# Refining a nanobody against a Pseudoclavibacter N-acetyltransferase

The target is an N-acetyltransferase from Pseudoclavibacter, possibly just one domain of the protein.

Target sequence: MDGMSGTVFRQDTESERFVLRDEEGALLSAVDYRVNGPVIALTHVFTPPALRGRGWAAEAMRHTVDHIAQQGDLRVRPSCWYAARWFERHPERASLLVDASAAH

The binder is a nanobody, numbered sequentially along its chain.

Starting sequence: EVQLVESGGGQVETGGSLRLSCQASGSTDSIRVMAWFRQRPGKEREFVATIMSSSGSTTYGSSVKGRFTISRDNAKSTVYLQMNSLKPEDTAVYYCYAFYGFDASWGQGTQVTVSS

The two are predicted to dock like this:
């Protein structure tokens, strides 16, 4: 009867967050953002307490980063500790980051 | 802010070796990771090697694993890329990268040309 649950990823532009849900609609993790010009700041990563430690925040970040890369028009500022740690651990995605050395 | 200066690029024959250096200055205590990237002619910038500041652990791109070694000298805030068994496909501009605090900085790049 019960098949394996997959995940559904969606950008909610009205609430300014990326949301990862299971197929039943339950929240797994969310990534809050703000867009300012050509920059998308990732400002908060939330996972429900009962679901922490299972990798959902990392999956939400991966989907978020993939989505931003596919659109191609924004550079990322990882403005919270989780997002910064994610980019620390995924240097292969560094080309998406805002280049602080070009700020002059 | 962190500034990065690469050096050590040049021309070398196939099968040869070259060592790149990247010296970091500024807010170097906040560096989380340093890495090398490269941009081959007509291609996008691609990951080459990384070294984590906290653990010292290293990761390599599949095309360079076994031939390139990233290392660091903490006293000088410097990372190195030892490139052995060079191939014409390694011809590229090599960029140093640092992620520090919440920010990323890149160097200006150093050209490596591998002749056949």
């Amino acid at each position: 009867m019960d098949g394996m649950s997959g995940t559904v990823f969606r950008q909610d532009t009205e609430s300014e967050r990326f949301v990862l849900r299971d197929e039943e609609g339950a929240l797994l993790s969310a990534v809050d953002y703000r867009v300012n010009g050509p920059v998308i700041a990732l400002t908060h990563v939330f996972t429900p307490p009962a679901l922490r430690g299972r990798g959902w925040a990392a999956e939400a970040m991966r989907h978020t980063v993939d989505h931003i890369a596919q659109q191609g028009d924004l550079r990322v500022r990882p403005s919270c500790w989780y997002a910064a740690r994610w980019f620390e651990r995924h240097p292969e995605r560094a080309s998406l980051l805002v280049d602080a050395s070009a700020a002059h | 802010e962190v500034q990065l200066v690469e050096s050590g690029g040049g021309q070398v024959e196939t099968g040869g070796s070259l060592r790149l250096s990247c010296q970091a200055s500024g807010s170097t205590d906040s560096i989380r990771v340093m890495a090398w990237f490269r941009q081959r002619p007509g291609k996008e910038r691609e990951f080459v090697a990384t070294i984590m500041s906290s653990s010292g652990s290293t990761t390599y791109g599949s095309s360079v694993k076994g031939r390139f070694t990233i290392s660091r000298d903490n006293a000088k805030s410097t990372v190195y890329l030892q490139m052995n068994s060079l191939k014409p496909e390694d011809t590229a501009v090599y960029y140093c990268y640092a992620f520090y605090g919440f920010d990323a900085s890149w160097g200006q790049g150093t050209q490596v040309t591998v002749s056949s």

The site lies toward the target's C-terminus, running from strand residue P78 through helices and loops to S101. Every structure here, and every gain, loss or lack of change, is a computed estimate rather than a measurement. Each variant is built on the best design so far and compared with it.

## R32->Y

Can tyrosine replace this CDR1 arginine?

Prediction: The mutation is strongly deleterious. R32 lies against target E88 and forms a salt bridge with it, whereas the variant has no reliable binding pose. Losing the charge pair is a plausible cause.

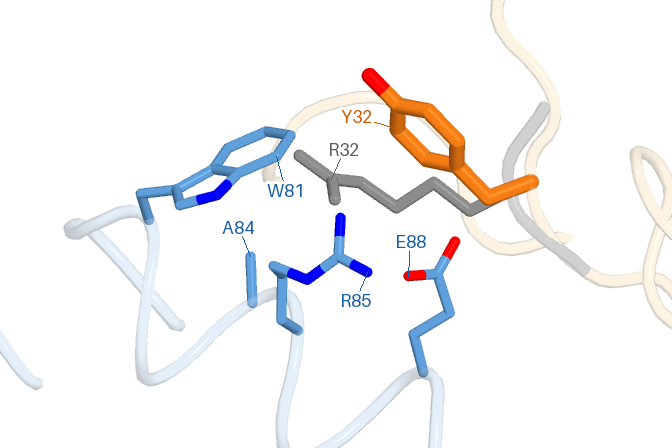
R32->Y near target W81, A84, R85 and E88, with the old side chain gray, the new one orange and target residues blue. These views use one predicted model apiece and draw its polar contacts as dashes; the text goes by what most predictions agree on, which may be fewer bonds.

## M52->R

What does a positive charge do in CDR2?

Prediction: Affinity is higher, and R52 is carried forward. Methionine simply rests against target E88, while arginine hydrogen-bonds to the backbone of E88 and R89. Its long reach and hydrogen-bond donors probably suit this helix end. Binder F102 also gains contact with target W81.

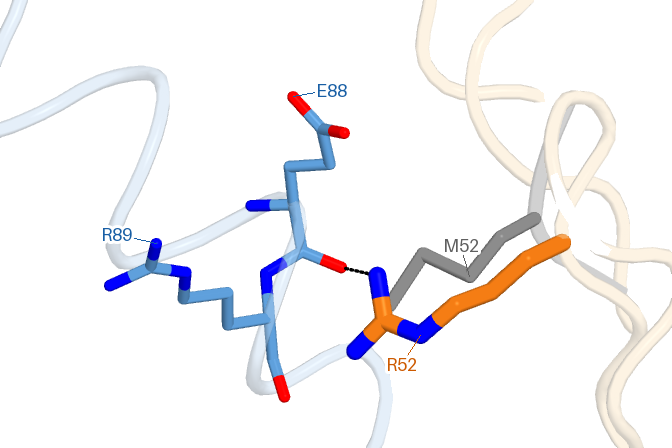
M52->R with target E88 and R89.

## F102->H

Is histidine enough at this CDR3 position?

Prediction: Affinity is much lower. F102 covers target S79, C80, W81 and A84. Histidine trades that packing for a backbone hydrogen bond to target R85, and binder R32 loses its salt bridge. The smaller, more polar ring seems a poor match for this patch.

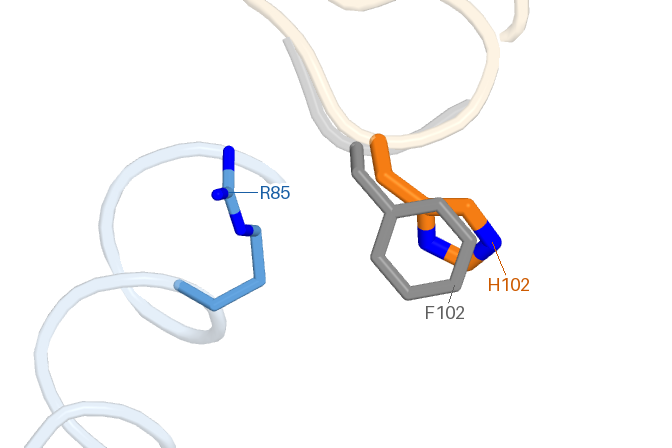
F102->H near target R85, with the old binder laid onto the new pose.

## F102->Y

How does tyrosine fare in the same place?

Prediction: It is deleterious, though less so than histidine. Tyrosine touches the same target residues as phenylalanine, so the contacts do not explain the drop.

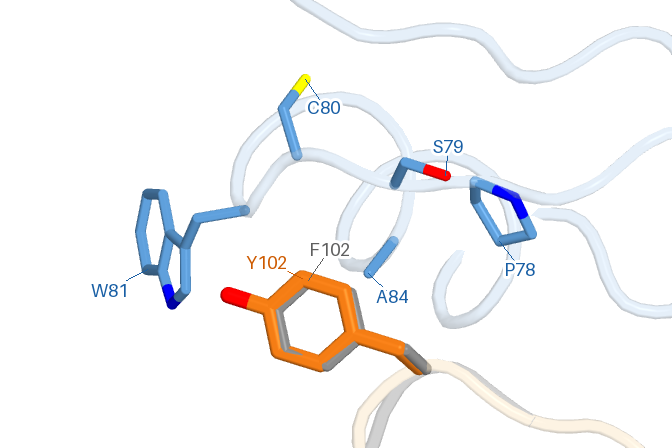
F102->Y with target P78, S79, C80, W81 and A84.

## Y97->F

What happens without this tyrosine's hydroxyl?

Prediction: Affinity falls sharply. Y97, at the base of CDR3, sits against target A94. Phenylalanine keeps that contact and adds target L97. The hydroxyl appears to matter, although the contacts do not show why.

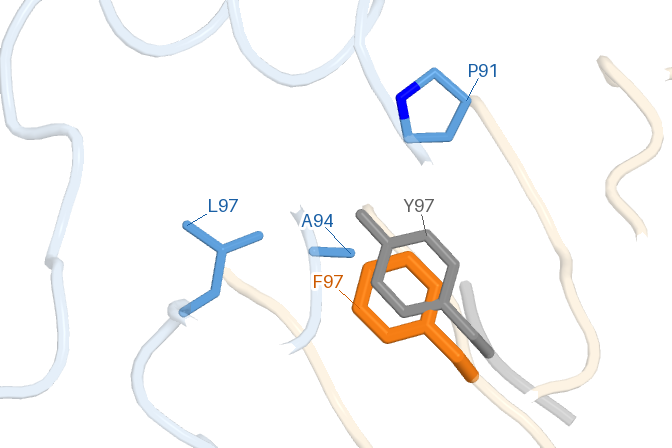
Y97->F with target P91, A94 and L97.

## V33->T

Can this CDR1 valine become polar?

Prediction: The swap is deleterious. Valine leans on target E88, but the similarly shaped threonine only grazes it, and binder F102 loses target W81. A nonpolar side chain may seat the loop better.

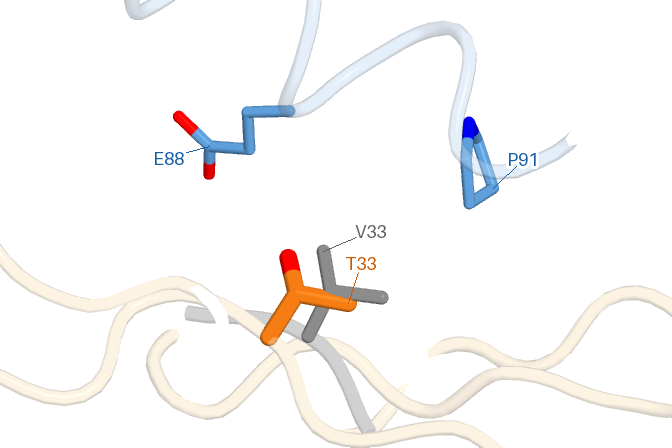
V33->T with target E88 and P91.

## R32->D + V33->A + R52->V

What if CDR1 and CDR2 change together?

Prediction: Affinity is far lower. No dependable pose emerges. All three original residues engage target E88, so the variant removes both arginines, trims the valine and puts an acid near an acid. Their separate effects are unknown.

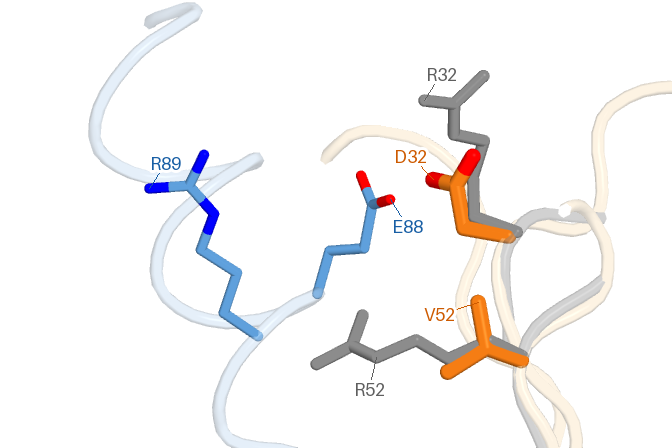
R52->V and R32->D near target E88 and R89, with the variant laid onto the earlier pose.

## F102->G

What if position 102 has no side chain?

Prediction: The mutation is highly deleterious. Glycine leaves the target's S79 to A84 patch and merely brushes R85 and E88. The pose shifts, with binder F99 losing target P78 and binder A104 losing target L97. This suggests that the ring helps anchor CDR3.

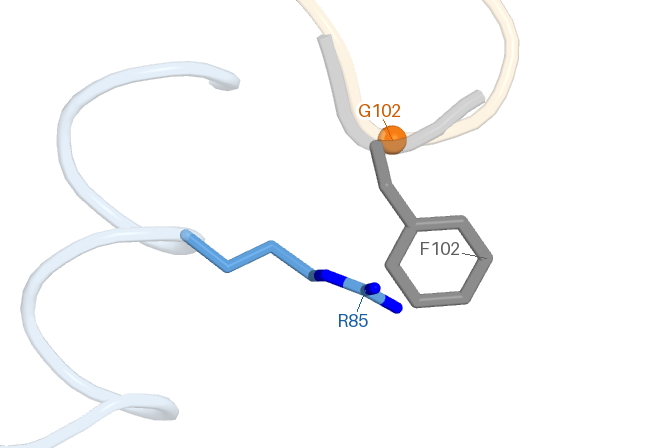
F102->G near target R85, with the old binder laid onto the new pose.

## V33->K + F99->L + Y100->F

How do a CDR1 lysine and two CDR3 swaps combine?

Prediction: Affinity drops steeply. The pose becomes uncertain. Binder F99 normally nestles among target P78, A84, F87, E88 and L97, a largely nonpolar space that leucine may underfill. Binder V33 also loses its compact shape beside target E88, while Y100 has little contact to lose. No single mutation can be blamed.

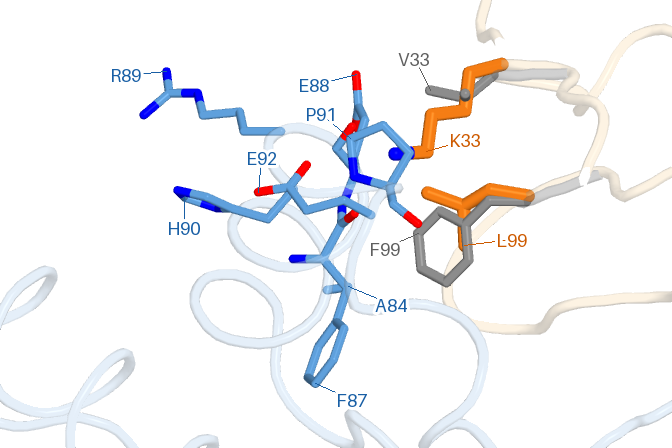
F99->L and V33->K near target A84, F87, E88 and P91, with the variant laid onto the earlier pose.

## G101->P

How does CDR3 respond to a proline?

Prediction: Affinity is lower. Glycine hardly touches target A84, whereas proline packs against W81 and A84, and binder D103 gains a salt bridge with target R77. Added contacts do not explain a loss, but proline may strain a loop that prefers glycine's flexibility.

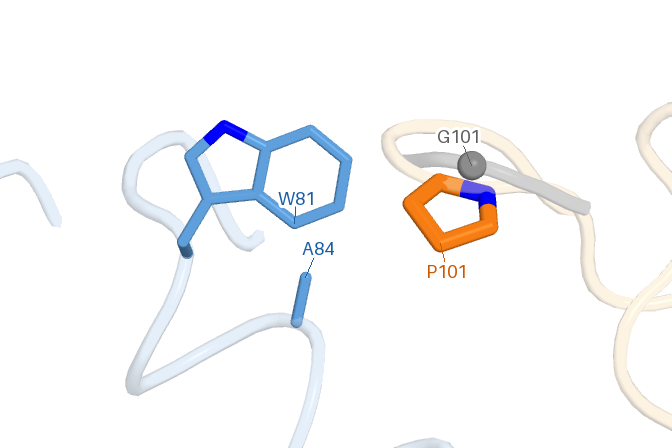
G101->P with target W81 and A84.

## Y97->R

Can arginine stand in for this tyrosine?

Prediction: The change is strongly deleterious. The ring against target A94 is gone, and no convincing pose remains. A flexible, charged side chain probably fits this nonpolar contact poorly.

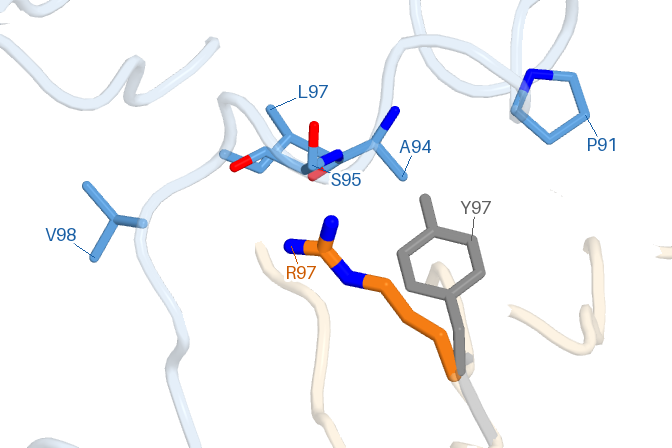
Y97->R near target P91, A94 and L97, with the variant laid onto the earlier pose.

## T50->S

What does removing a methyl group from CDR2 do?

Prediction: It is beneficial, and S50 joins R52 in the best design so far. Both threonine and serine touch target P91. The smaller residue may fit more comfortably against the proline ring, though the contact itself is unchanged.

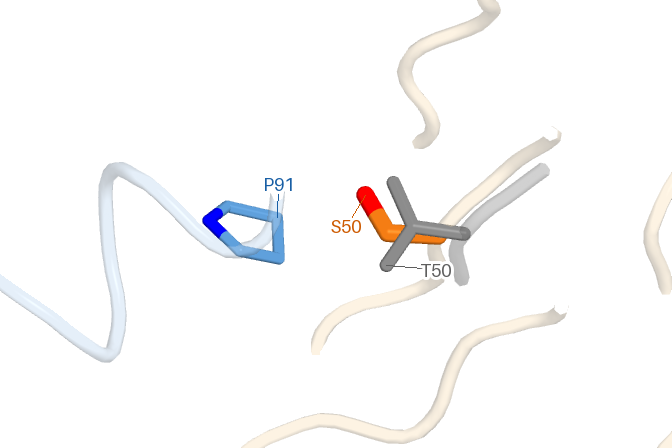
T50->S with target P91.

## R32->Y + R52->M + A104->M

What happens when both arginines are replaced and A104 grows?

Prediction: Affinity is much lower. The variant has no trustworthy pose. At this stage both arginines form salt bridges with target E88, and each replacement is already unfavorable alone in earlier comparisons. Methionine might also crowd target L97, but that effect is not isolated.

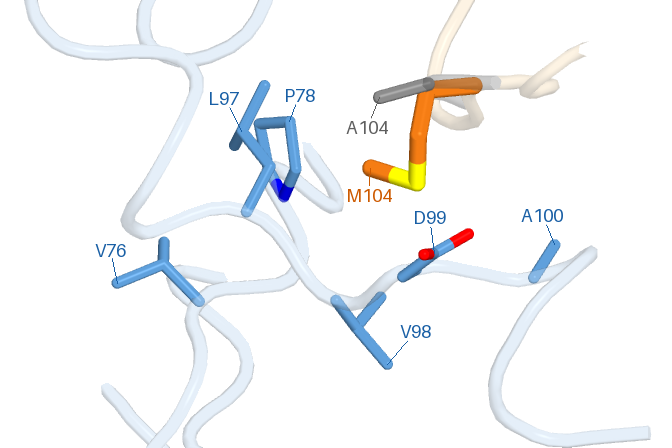
A104->M with target P78, L97, V98, D99 and A100.

## Y97->S

Can serine take tyrosine's place?

Prediction: Affinity falls by a wide margin. Serine makes no lasting target contact, and binder W106 also loses target A94. A new salt bridge between binder D103 and target R77 does not compensate. Together with Y97->F, this suggests that both ring and hydroxyl are needed.

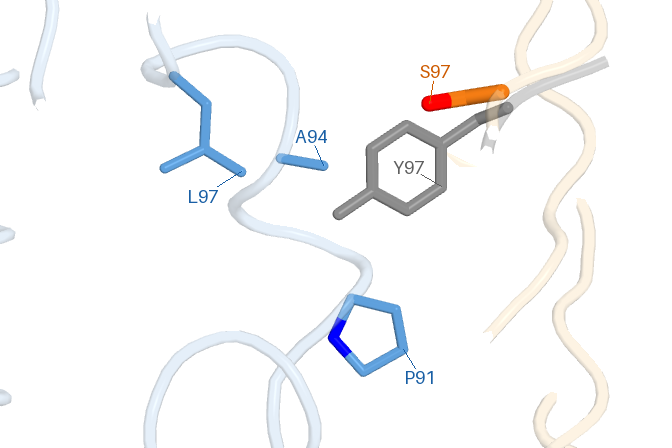
Y97->S with target P91, A94 and L97.

## Y100->R + A104->V + S105->G

How do these CDR3 mutations work together?

Prediction: They are highly deleterious. Valine still touches target L97 but loses A104's backbone hydrogen bond to target A100, perhaps because branching disturbs the close approach. Binder positions 100 and 105 make little contact before or after, and binder F99 loses target P78. The individual contributions remain unresolved.

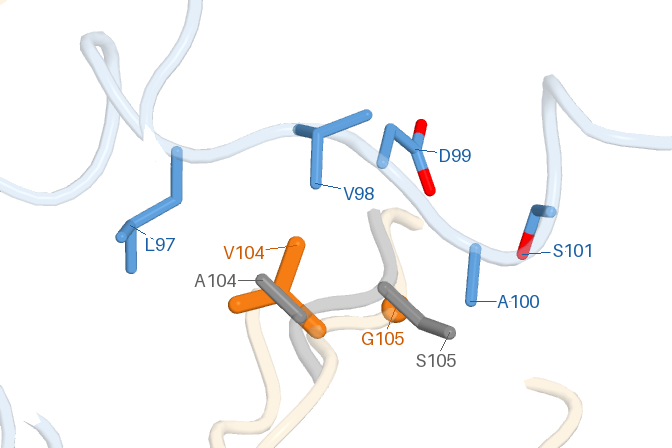
A104->V and S105->G with target L97, V98, D99, A100 and S101.

## Y97->D + D103->N + A104->D

What if CDR3's acidic residues are redistributed?

Prediction: Affinity is far lower. No credible pose is found. Aspartates replace the binder residues that face target A94 and L97, and burying charge there would probably be costly. The effect of D103->N, beside target A100, cannot be separated out.

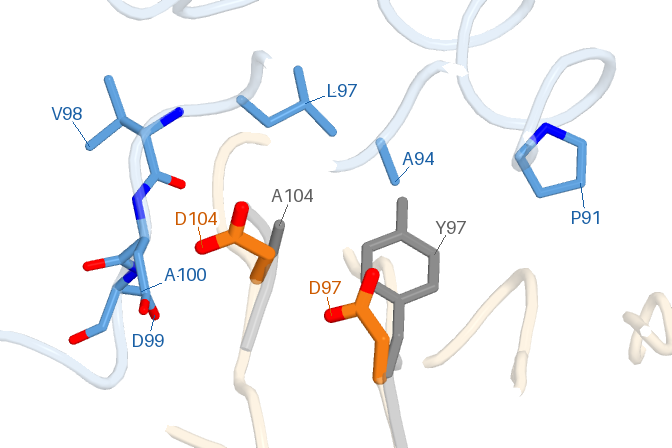
A104->D and Y97->D near target A94, L97 and D99, with the variant laid onto the earlier pose.

## A104->S

What does a hydroxyl do at position 104?

Prediction: The mutation is deleterious. Serine keeps alanine's contacts with target L97 and A100 and adds a hydrogen bond to the target V98 backbone, while binder F37 loses target E92. The new bond may not repay the cost of stripping water from the hydroxyl.

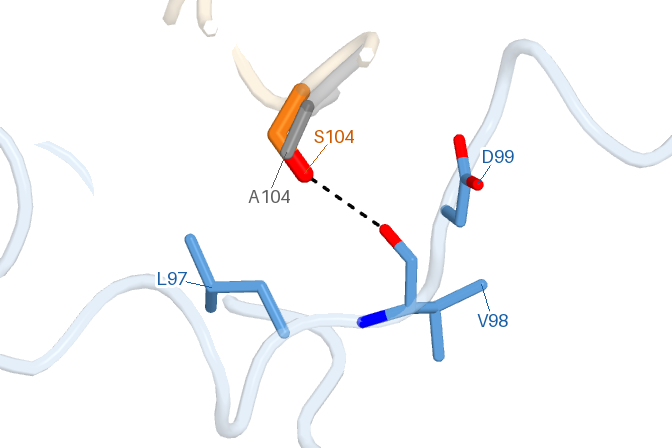
A104->S with target L97, V98 and D99.

## F102->W + D103->N + S105->G

How does tryptophan fare alongside two nearby swaps?

Prediction: Affinity is higher, and all three mutations are kept. Tryptophan covers target C80, W81 and A84 and reaches S79, which phenylalanine misses in the preceding design. N103 stays against target A100 without aspartate's charge, and G105 only skims target S101. The gain belongs to the combination.

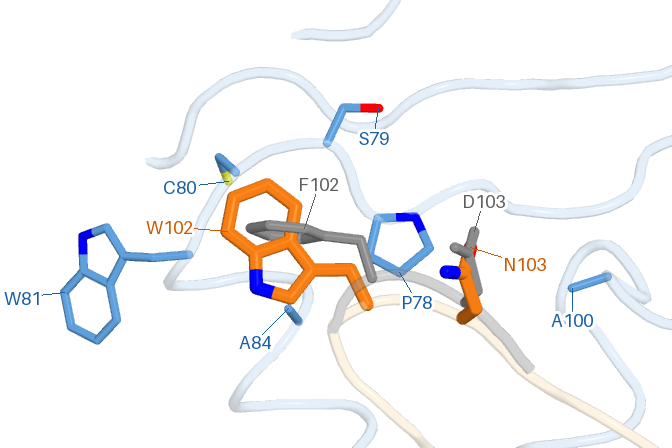
F102->W and D103->N with target S79, C80, W81, A84 and A100.

## W102->Y

How does tyrosine compare with tryptophan here?

Prediction: The swap is essentially neutral, so W102 stays. Tyrosine covers the same target patch, although binder V33 loses contact with target E88. Tyrosine trails phenylalanine in an earlier background yet matches tryptophan here, so ring size alone is unlikely to explain the preceding gain.

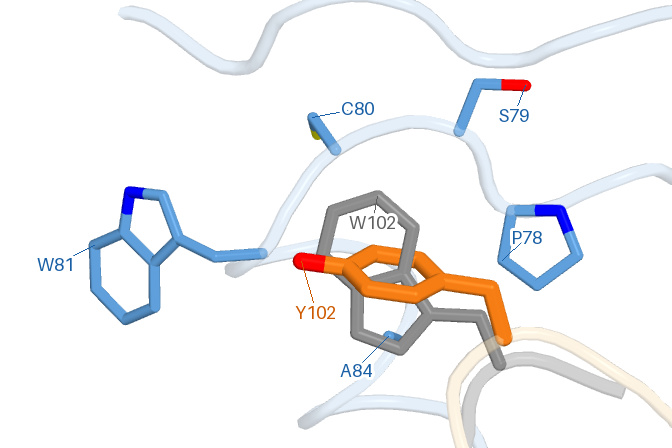
W102->Y with target P78, S79, C80, W81 and A84.

## The resulting design

The best design overall carries T50->S + M52->R + F102->W + D103->N + S105->G. Its predicted affinity is far higher than the starting nanobody's, and its interface is modelled with confidence.

Final sequence: EVQLVESGGGQVETGGSLRLSCQASGSTDSIRVMAWFRQRPGKEREFVASIRSSSGSTTYGSSVKGRFTISRDNAKSTVYLQMNSLKPEDTAVYYCYAFYGWNAGWGQGTQVTVSS

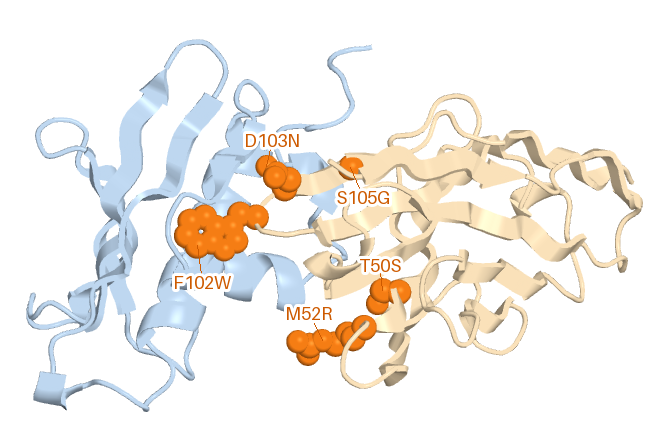
The final complex, with the target pale blue, the binder pale orange and side chains that differ from the start as orange spheres.

## What this target wants

Around target E88, the predictions favor arginines at binder positions 32 and 52, with a nonpolar valine at 33. In the final model R52 supplies the salt bridge, despite lying near positively charged target R89, and R32 contributes packing. Target P91 favors a small serine at binder position 50.

Aromatic residues carry much of the remaining interface. Position 102 needs a large ring over target S79, C80, W81 and A84, and position 97 favors tyrosine against target A94. Binder F99 sits between target P78, F87 and L97, though it is never mutated alone. Framework residues F37, F47 and W106, all untested, contact the target between P91 and S101. Alanine at binder position 104 suits the close approach to target L97 and the A100 backbone, while N103 and G105 are supported only as part of a combination.

The predictions argue against removing the arginines, replacing binder Y97, putting histidine or glycine at 102, proline at 101, or polar residues at 33 and 104. They also show that an extra contact or hydrogen bond does not by itself make a better design.